Reading a nanobody interface with the abasic site processing protein

The starting design is a nanobody that rests against the abasic site processing protein using its three CDR loops and part of its framework. None of these binders was made or tested, so every structure and outcome is computed.

Target sequence: MCNLYNITTNHEAMRRLFPKFGDVTNRFDPQLDVYPDYPAPVLRNLPDGEHELAHLRWGMPTPPIYVKGEADSGVTNIRNLTSPHWRRWQGVESRCVVPATSFSEYGQELDSKTKRKPLHWFALNEERPLFAFAGIWTTWKGVRKKKEGPVEVDIFGFLTTEPNAVVKPVHPKAMPVILRTTEEIDTWLRAPWDEAKDMQKPLPDADLIDLTPSNDNEEQTSLI

Starting nanobody: QVQLVESGGGLVQAGGSLRLSCAASGSGVYLFALGWYRQAPGKQRELVAAILLFGFTAYADSVKGRFTISRGNAKNTVYLQMNSLSVEDTAVYYCAADKILEFGGVSTSSDIDYWGQGTQVTVSS

Modelled complex:
């Protein structure tokens, strides 16, 4: 399951996204790595039918049967939105989209050199254009961390699907549902579930790449 | 299909401030990049500021630090807060909308899809 994704904004990426706006200097936020329970930007539907860009914490409520003790650490990835627990957030009012430029999965086996599972990063191409996960959100009252105590916060998670041939060698169980056009994003945010459910499918193999391994995974990247 | 209506222009003294508004309407426009261009007399139209889906912003060098673009809470309205205005900021200001997410989040066209009619900003010394 994906438990780390990234949103990167830099001058060169912005220039490629906005050639029509000429030579611009913009204000960039730093690169944002998002981990479970981190606040992250999402574009969400509100109950009144409006749209809002907001920061929500990553992790939907755990099914009550699986919560042990006082704290609920949350569910970051959702596979079956028709199940009894998840069905309550199937409606349009609970939908959001989660911006990202890449996402990661750990490999299955420890690397003998590093003694760690290798981390792989995936993007639409080497330029890492913006895309979105198909997500759900809710307001939640509960305890996320015992030290923090009770909170009332807005939270999100995103849907997963079967992995494509790019992700499967790294993580054979799942990949995020990825939306990459305004039409796909609008459909997820507006369509009833009978239509929106068809979007729960992997990206085609040709439309995703496994980027070069990070820092200590050596120079094996010369495969191209 | 997409309509853009500017407001908030006018006459202001140097050092003053103005806030421009652009109301955007049309199917799917909440997912468009929205922005402001300006055209001074005898000059070509130039980018001032833009705001993307998810709130990323870009500014022309000439306005950086003085102008702020923002999107309204519940509507497809974009604002340009213009501070520390000078005579060089005198121009007709145009709202623009562009469908940025076509394939992989990158536009393949160099032309802006939609323009407003413009609003005059005049800065006096």
């Amino acid at each position: 399951m994906c438990n780390l994704y990234n949103i990167t904004t830099n001058h060169e990426a912005m220039r490629r996204l906005f050639p029509k706006f000429g030579d611009v200097t913009n204000r960039f936020d730093p690169q944002l790595d998002v981990y479970p329970d981190y606040p992250a930007p999402v574009l969400r539907n509100l109950p009144d039918g409006e749209h809002e860009l907001a920061h929500l914490r990553w992790g939907m409520p755990t099914p009550p049967i699986y919560v042990k003790g006082e704290a609920d650490s949350g569910v970051t990835n959702i596979r079956n939105l028709t199940s009894p627990h998840w069905r309550r957030w199937q409606g349009v009012e609970s939908r959001c989209v989660v911006p990202a430029t890449s996402f990661s999965e750990y490999g299955q086996e420890l690397d003998s050199k590093t003694k760690r599972k290798p981390l792989h990063w995936f993007a639409l191409n080497e330029e890492r254009p913006l895309f979105a996960f198909a997500g759900i959100w809710t307001t939640w009252k509960g305890v996320r961390k015992k030290k923090e105590g009770p909170v009332e916060v807005d939270i999100f998670g995103f849907l997963t699907t079967e992995p494509n041939a790019v992700v499967k060698p790294v993580h054979p169980k799942a990949m995020p549902v990825i939306l990459r056009t305004t039409e796909e994003i609008d459909t997820w945010l507006r369509a009833p579930w009978d239509e929106a459910k068809d979007m729960q499918k992997p990206l085609p193999d040709a439309d995703l790449i496994d980027l070069t391994p990070s820092n200590d995974n050596e120079e094996q990247t010369s495969l191209i | 299909q997409v309509q853009l209506v500017e407001s908030g222009g006018g006459l202001v003294q140097a050092g003053g401030s103005l806030r421009l508004s652009c109301a955007a309407s049309g199917s799917g426009v909440y997912l468009f990049a929205l922005g402001w261009y300006r055209q001074a007399p005898g000059k070509q139209r130039e980018l001032v500021a833009a705001i993307l889906l998810f709130g990323f912003t870009a500014y022309a060098d000439s306005v950086k630090g003085r102008f702020t673009i923002s999107r309204g809470n519940a509507k497809n309205t974009v604002y340009l807060q213009m501070n520390s205005l000078s005579v060089e900021d005198t121009a007709v200001y145009y709202c623009a909308a562009d469908k940025i997410l076509e394939f992989g989040g990158v536009s393949t066209s160099s032309d802006i899809d939609y323009w407003g009619q413009g609003t005059q900003v005049t800065v006096s010394s």

Numbering runs sequentially along each chain, with no antibody scheme. In the binder's CDR2, F54 lies on a hydrophobic patch formed by target L43, V97, P99 and L130. In CDR1, Y30 hydrogen-bonds to target D186. The framework covers target F21, while CDR3 reaches target K20 and T182. Each trial modifies the best design so far, called the reference, and every substitution is in the binder.

Trial 1. Is Y30F/K99Q harmful or helpful to the complex?

Prediction: Harmful, so the reference stands. Y30F removes the hydroxyl that bonds to target D186, and K99Q removes the CDR3 charge that pairs with target E183. Either loss could matter, but the variant cannot be placed reliably on the target, so its contacts are unknown.

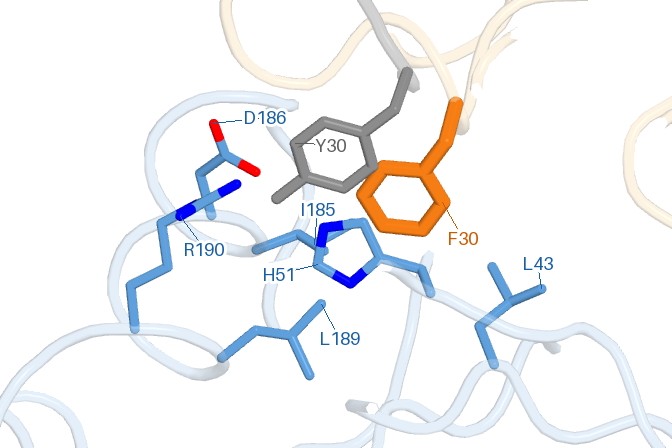
Y30F near target H51, D186 and L189, with the old side chain gray, the new one orange and target residues blue. These views use one predicted model apiece and draw its polar contacts as dashes; some don't hold up in repeat predictions, and the text doesn't count them.

Trial 2. Would you expect L53F to destabilise the complex?

Prediction: No, stability likely stays about the same, and the reference keeps leucine. Either side chain rests on target L43. The pose shifts, bringing binder L101 and F103 against target L130 and L124 respectively, while binder F54 leaves target L43 and binder Y59 loses its backbone bond to target T25. These changes may cancel.

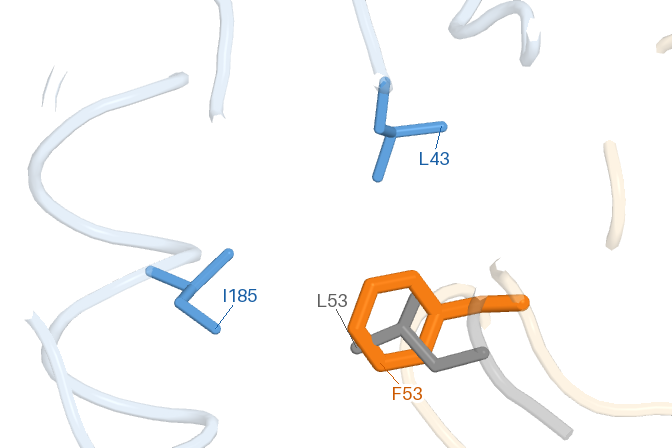
L53F beside target L43 and I185.

Trial 3. Is tighter or looser binding expected after L52V/L101T?

Prediction: Tighter, and this becomes the reference. In CDR2, the shorter V52 gives up target M14 but retains L17 and F18. In CDR3, T101 sheds leucine's packing against target T181 and T182 while preserving the backbone hydrogen bond to T182. Binder I100 and F103 now engage that threonine too, although the salt bridge from binder K99 disappears. The loop may sit better, but neither substitution can be credited alone.

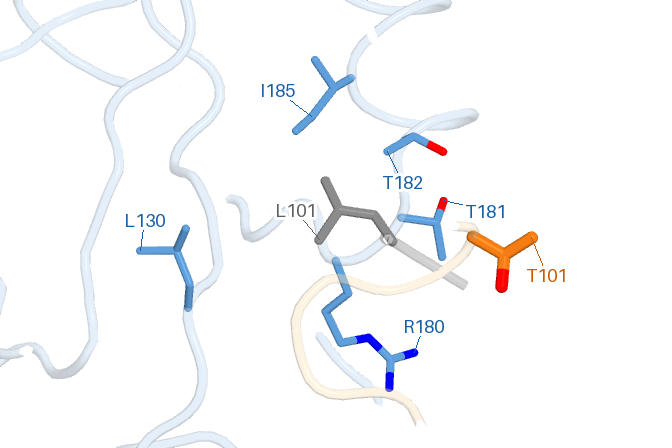
L101T with target R180, T181 and T182.

Trial 4. Does A33M/G55M help or harm the complex?

Prediction: It harms it greatly and is discarded. Both positions previously made little contact. Now M33 in CDR1 reaches target F18, and M55 in CDR2 reaches target I7 and P41. However, binder L53 and F54 both leave target L43, and binder L31 leaves target D186. The added bulk may lever established contacts apart.

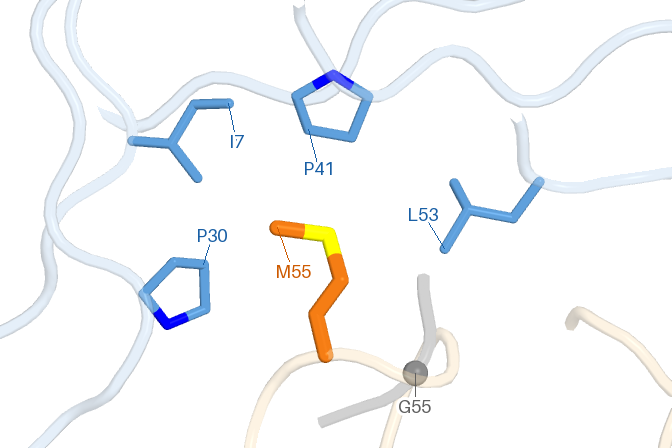
G55M near target I7 and P41.

Trial 5. Would you expect A50Y/A96F/T101S to destabilise the complex?

Prediction: Yes, it is likely destabilised, so the reference is unchanged. Binder A50 fits against target F18 and F21, whereas tyrosine retains only F18, and nearby binder F56 and A58 lose some packing. Position 96 has no lasting target contact before or after, and S101 keeps its backbone bond. Crowding at position 50 is plausible, though the trial does not isolate it.

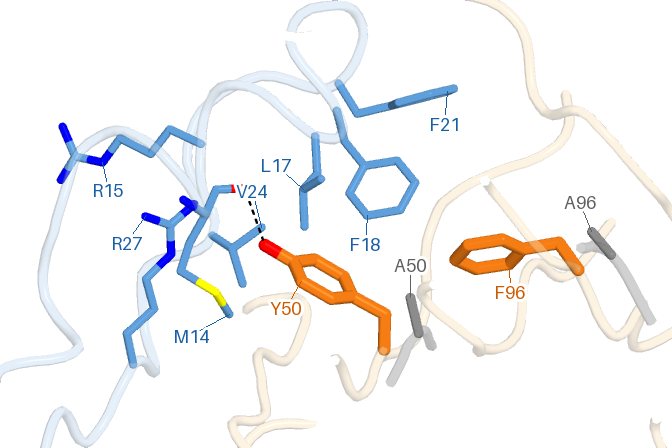
A50Y/A96F with target L17, F18 and F21.

Trial 6. Tighter or looser predicted binding after T101P?

Prediction: Looser, so threonine stays. The backbone hydrogen bond to target T182 vanishes, and proline only grazes target T181 and T182. Proline has no amide hydrogen and restricts backbone shape, either of which could explain the broken pairing.

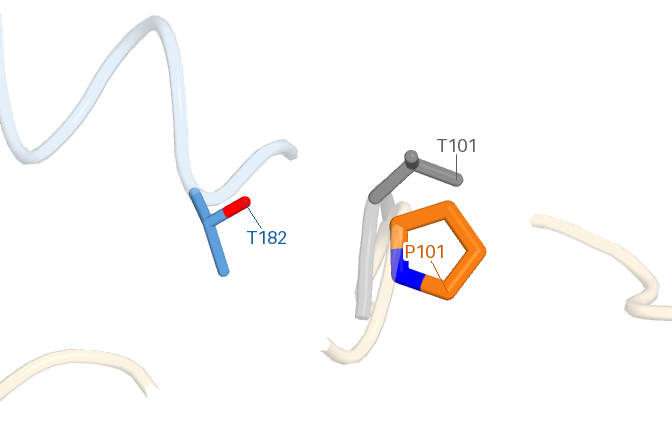
T101P beside target T182.

Trial 7. Is F54V/D111G harmful or helpful?

Prediction: Very harmful, and neither substitution is kept. Binder F54 spans target L43, V97, P99, L130 and I185, while binder D111 only brushes target K20. The variant has no trustworthy pose. Valine is probably too short to cover the hydrophobic patch, although glycine might also loosen CDR3.

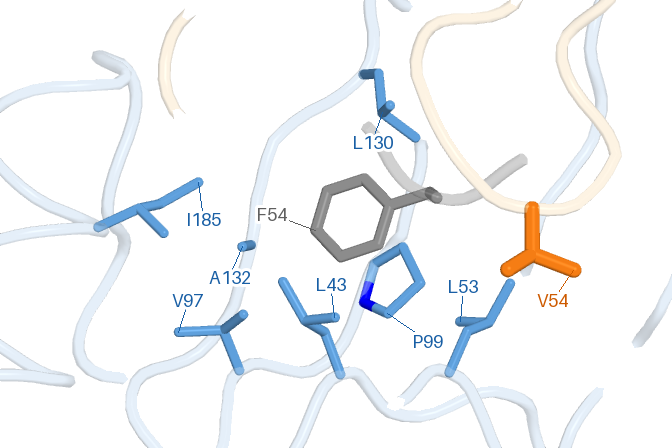
F54V laid onto the earlier design's pose, among target L43, V97, P99, L130 and I185.

Trial 8. Would you expect F103L to destabilise the complex?

Prediction: No, it is likely stabilised, and the variant becomes the reference. This CDR3 position keeps its contacts with target L130 and I185 and its backbone bond to target R180. It trades packing against target T182 for F131 and R180. Branched leucine appears to fit this largely hydrophobic site better than a flat ring.

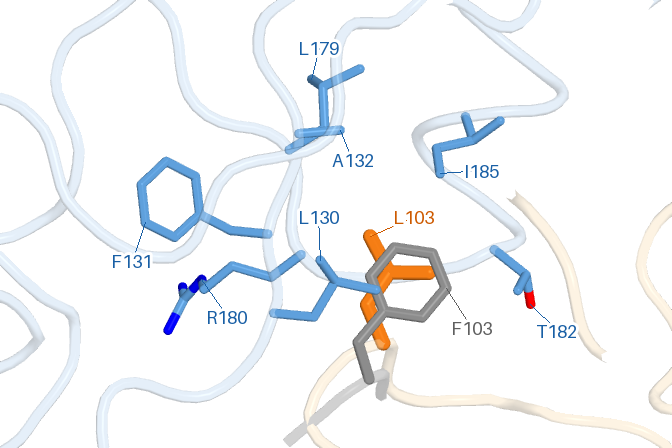
F103L among target L130, F131, R180 and I185.

Trial 9. Should we expect tighter or looser binding after T101K?

Prediction: Neither, really, and the reference stands. Lysine makes the same backbone bond to target T182, as leucine, threonine and serine all do. The main chain seems to matter more here than the side chain.

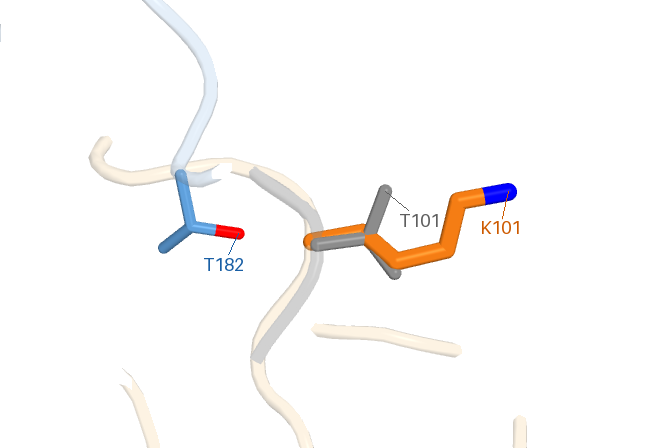
T101K next to target T182.

Trial 10. Does A33Q/A58L/Y59N harm or help the complex?

Prediction: It harms it and is set aside. Binder A33 rests on target F21, whereas polar Q33 merely skims target F18. Binder L58 adds target F21 to alanine's contacts with F18 and V24, and position 59 remains marginal. Glutamine may suit this aromatic surface poorly, but the contacts do not single out a cause.

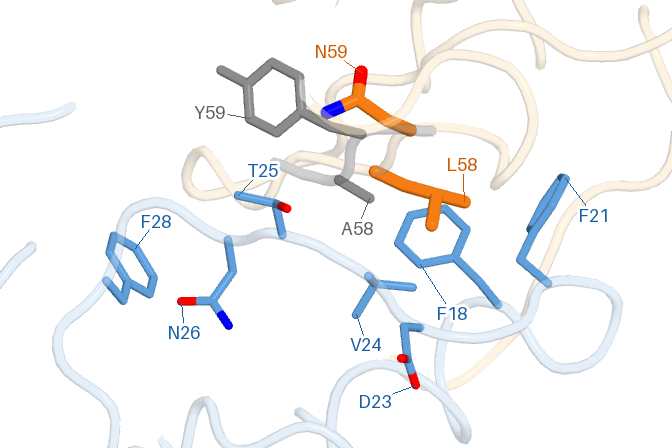
A58L/Y59N with target F18, F21, V24 and T25.

Trial 11. Would you expect L53W/I100L to destabilise the complex?

Prediction: Yes, likely severely, so both are dropped. Binder W53 extends from target L43 onto V97 and I185, and binder F54 loses those same partners. Position 100 keeps its backbone bond to target T182. Tryptophan may displace F54 more thoroughly than the tolerated phenylalanine of trial 2, though I100L could contribute.

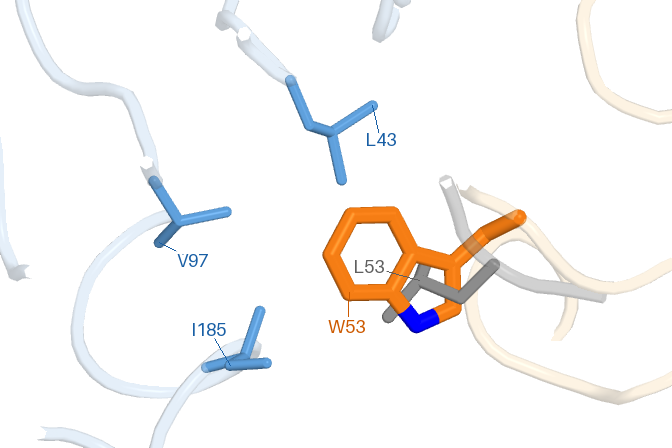
L53W against target L43, V97 and I185.

Trial 12. Tighter or looser predicted binding after K99Q alone?

Prediction: Neither, and lysine stays. Binder K99 now hardly reaches target K20, and glutamine finds no stable partner. Gains elsewhere, including binder L47 against target V24, bring no clear benefit. This casts suspicion on Y30F in trial 1, but only tentatively, because K99 still has its salt bridge in the starting design.

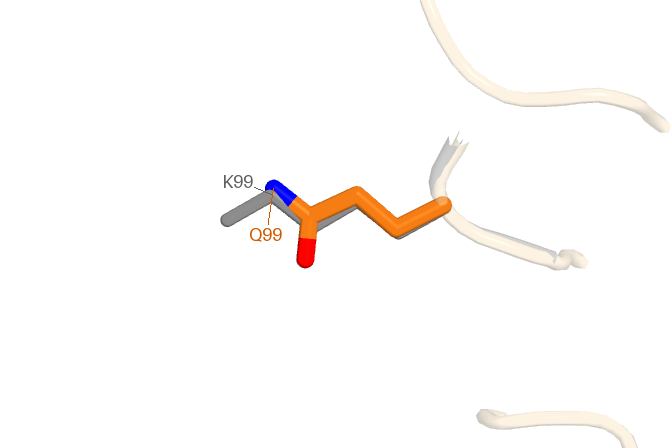
K99Q, with no target residue near enough to draw.

Trial 13. Is G104D harmful or helpful?

Prediction: Roughly neutral, so it is not carried forward. Glycine lies at the fringe of target R16, P129 and L130. Aspartate settles against P129, and binder D111 gains a backbone bond to target K20. This edge apparently accepts a charged side chain without rewarding it.

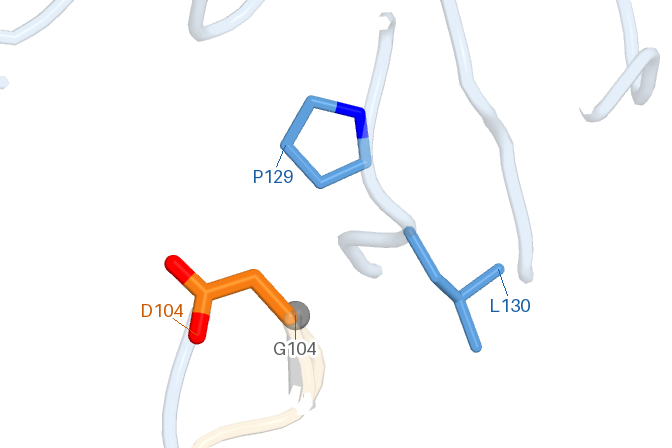
G104D beside target P129 and L130.

Trial 14. Would you expect A33I/V52N/D98L to destabilise the complex?

Prediction: No, it is likely stabilised, and all three enter the reference. Binder I33 touches target F18 as well as F21, while N52 keeps valine's contact with F18. Binder L98 gives up aspartate's salt bridge to target K20 but lies against both P19 and K20. Broader nonpolar contact may outweigh the lost charge pair, although the individual effects are not separated.

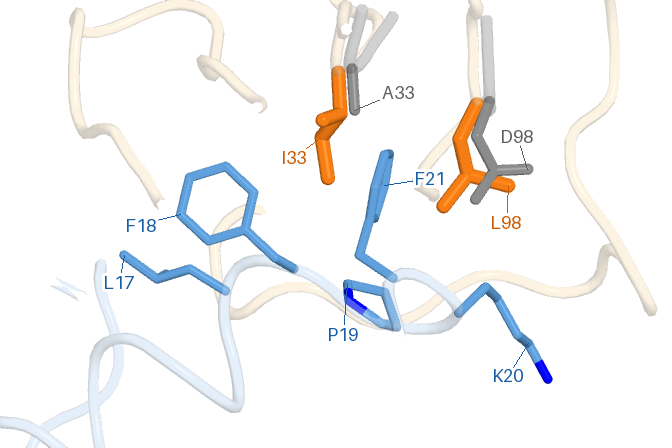
D98L/A33I with target F18, P19, K20 and F21.

The best design overall carries A33I/L52N/D98L/L101T/F103L relative to the start. It is predicted to be far better, with a confidently modelled interface.

Final nanobody: QVQLVESGGGLVQAGGSLRLSCAASGSGVYLFILGWYRQAPGKQRELVAAINLFGFTAYADSVKGRFTISRGNAKNTVYLQMNSLSVEDTAVYYCAALKITELGGVSTSSDIDYWGQGTQVTVSS

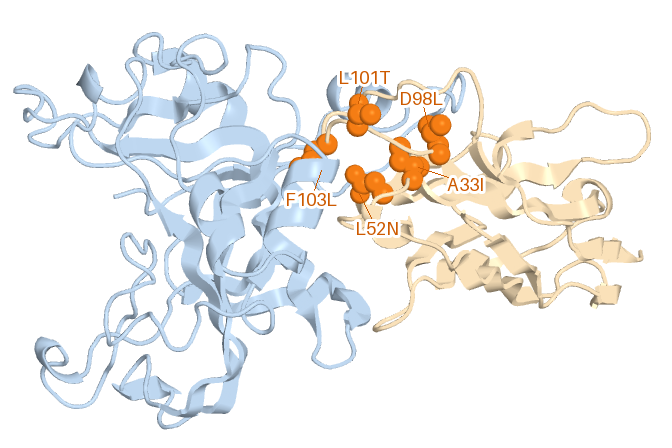
The whole final complex, with the target pale blue, the binder pale orange and side chains that differ from the start as orange spheres.

For this target, the predictions favor hydrophobic coverage supported by backbone hydrogen bonds. Binder F54 supplies an aromatic ring for target L43, V97, P99 and L130, and leucine at 103 fits beside target F131 and I185. Around target F18 to K20 and F21, the favored combination has aliphatic side chains at binder 33 and 98, with a small alanine retained at 50. Binder 100, 101 and 103 offer backbone bonds to target T182 and R180, and keeping binder Y30 for target D186 seems prudent.

The predictions disfavor proline at binder 101. Less certainly, because these substitutions come in combinations, they also disfavor shrinking F54, crowding it with tryptophan at 53, or adding bulk at 50 or 55. Charge changes at binder 99, 101 and 104 offer little, and a new contact is a poor bargain if it pushes a well-seated neighbour off the target.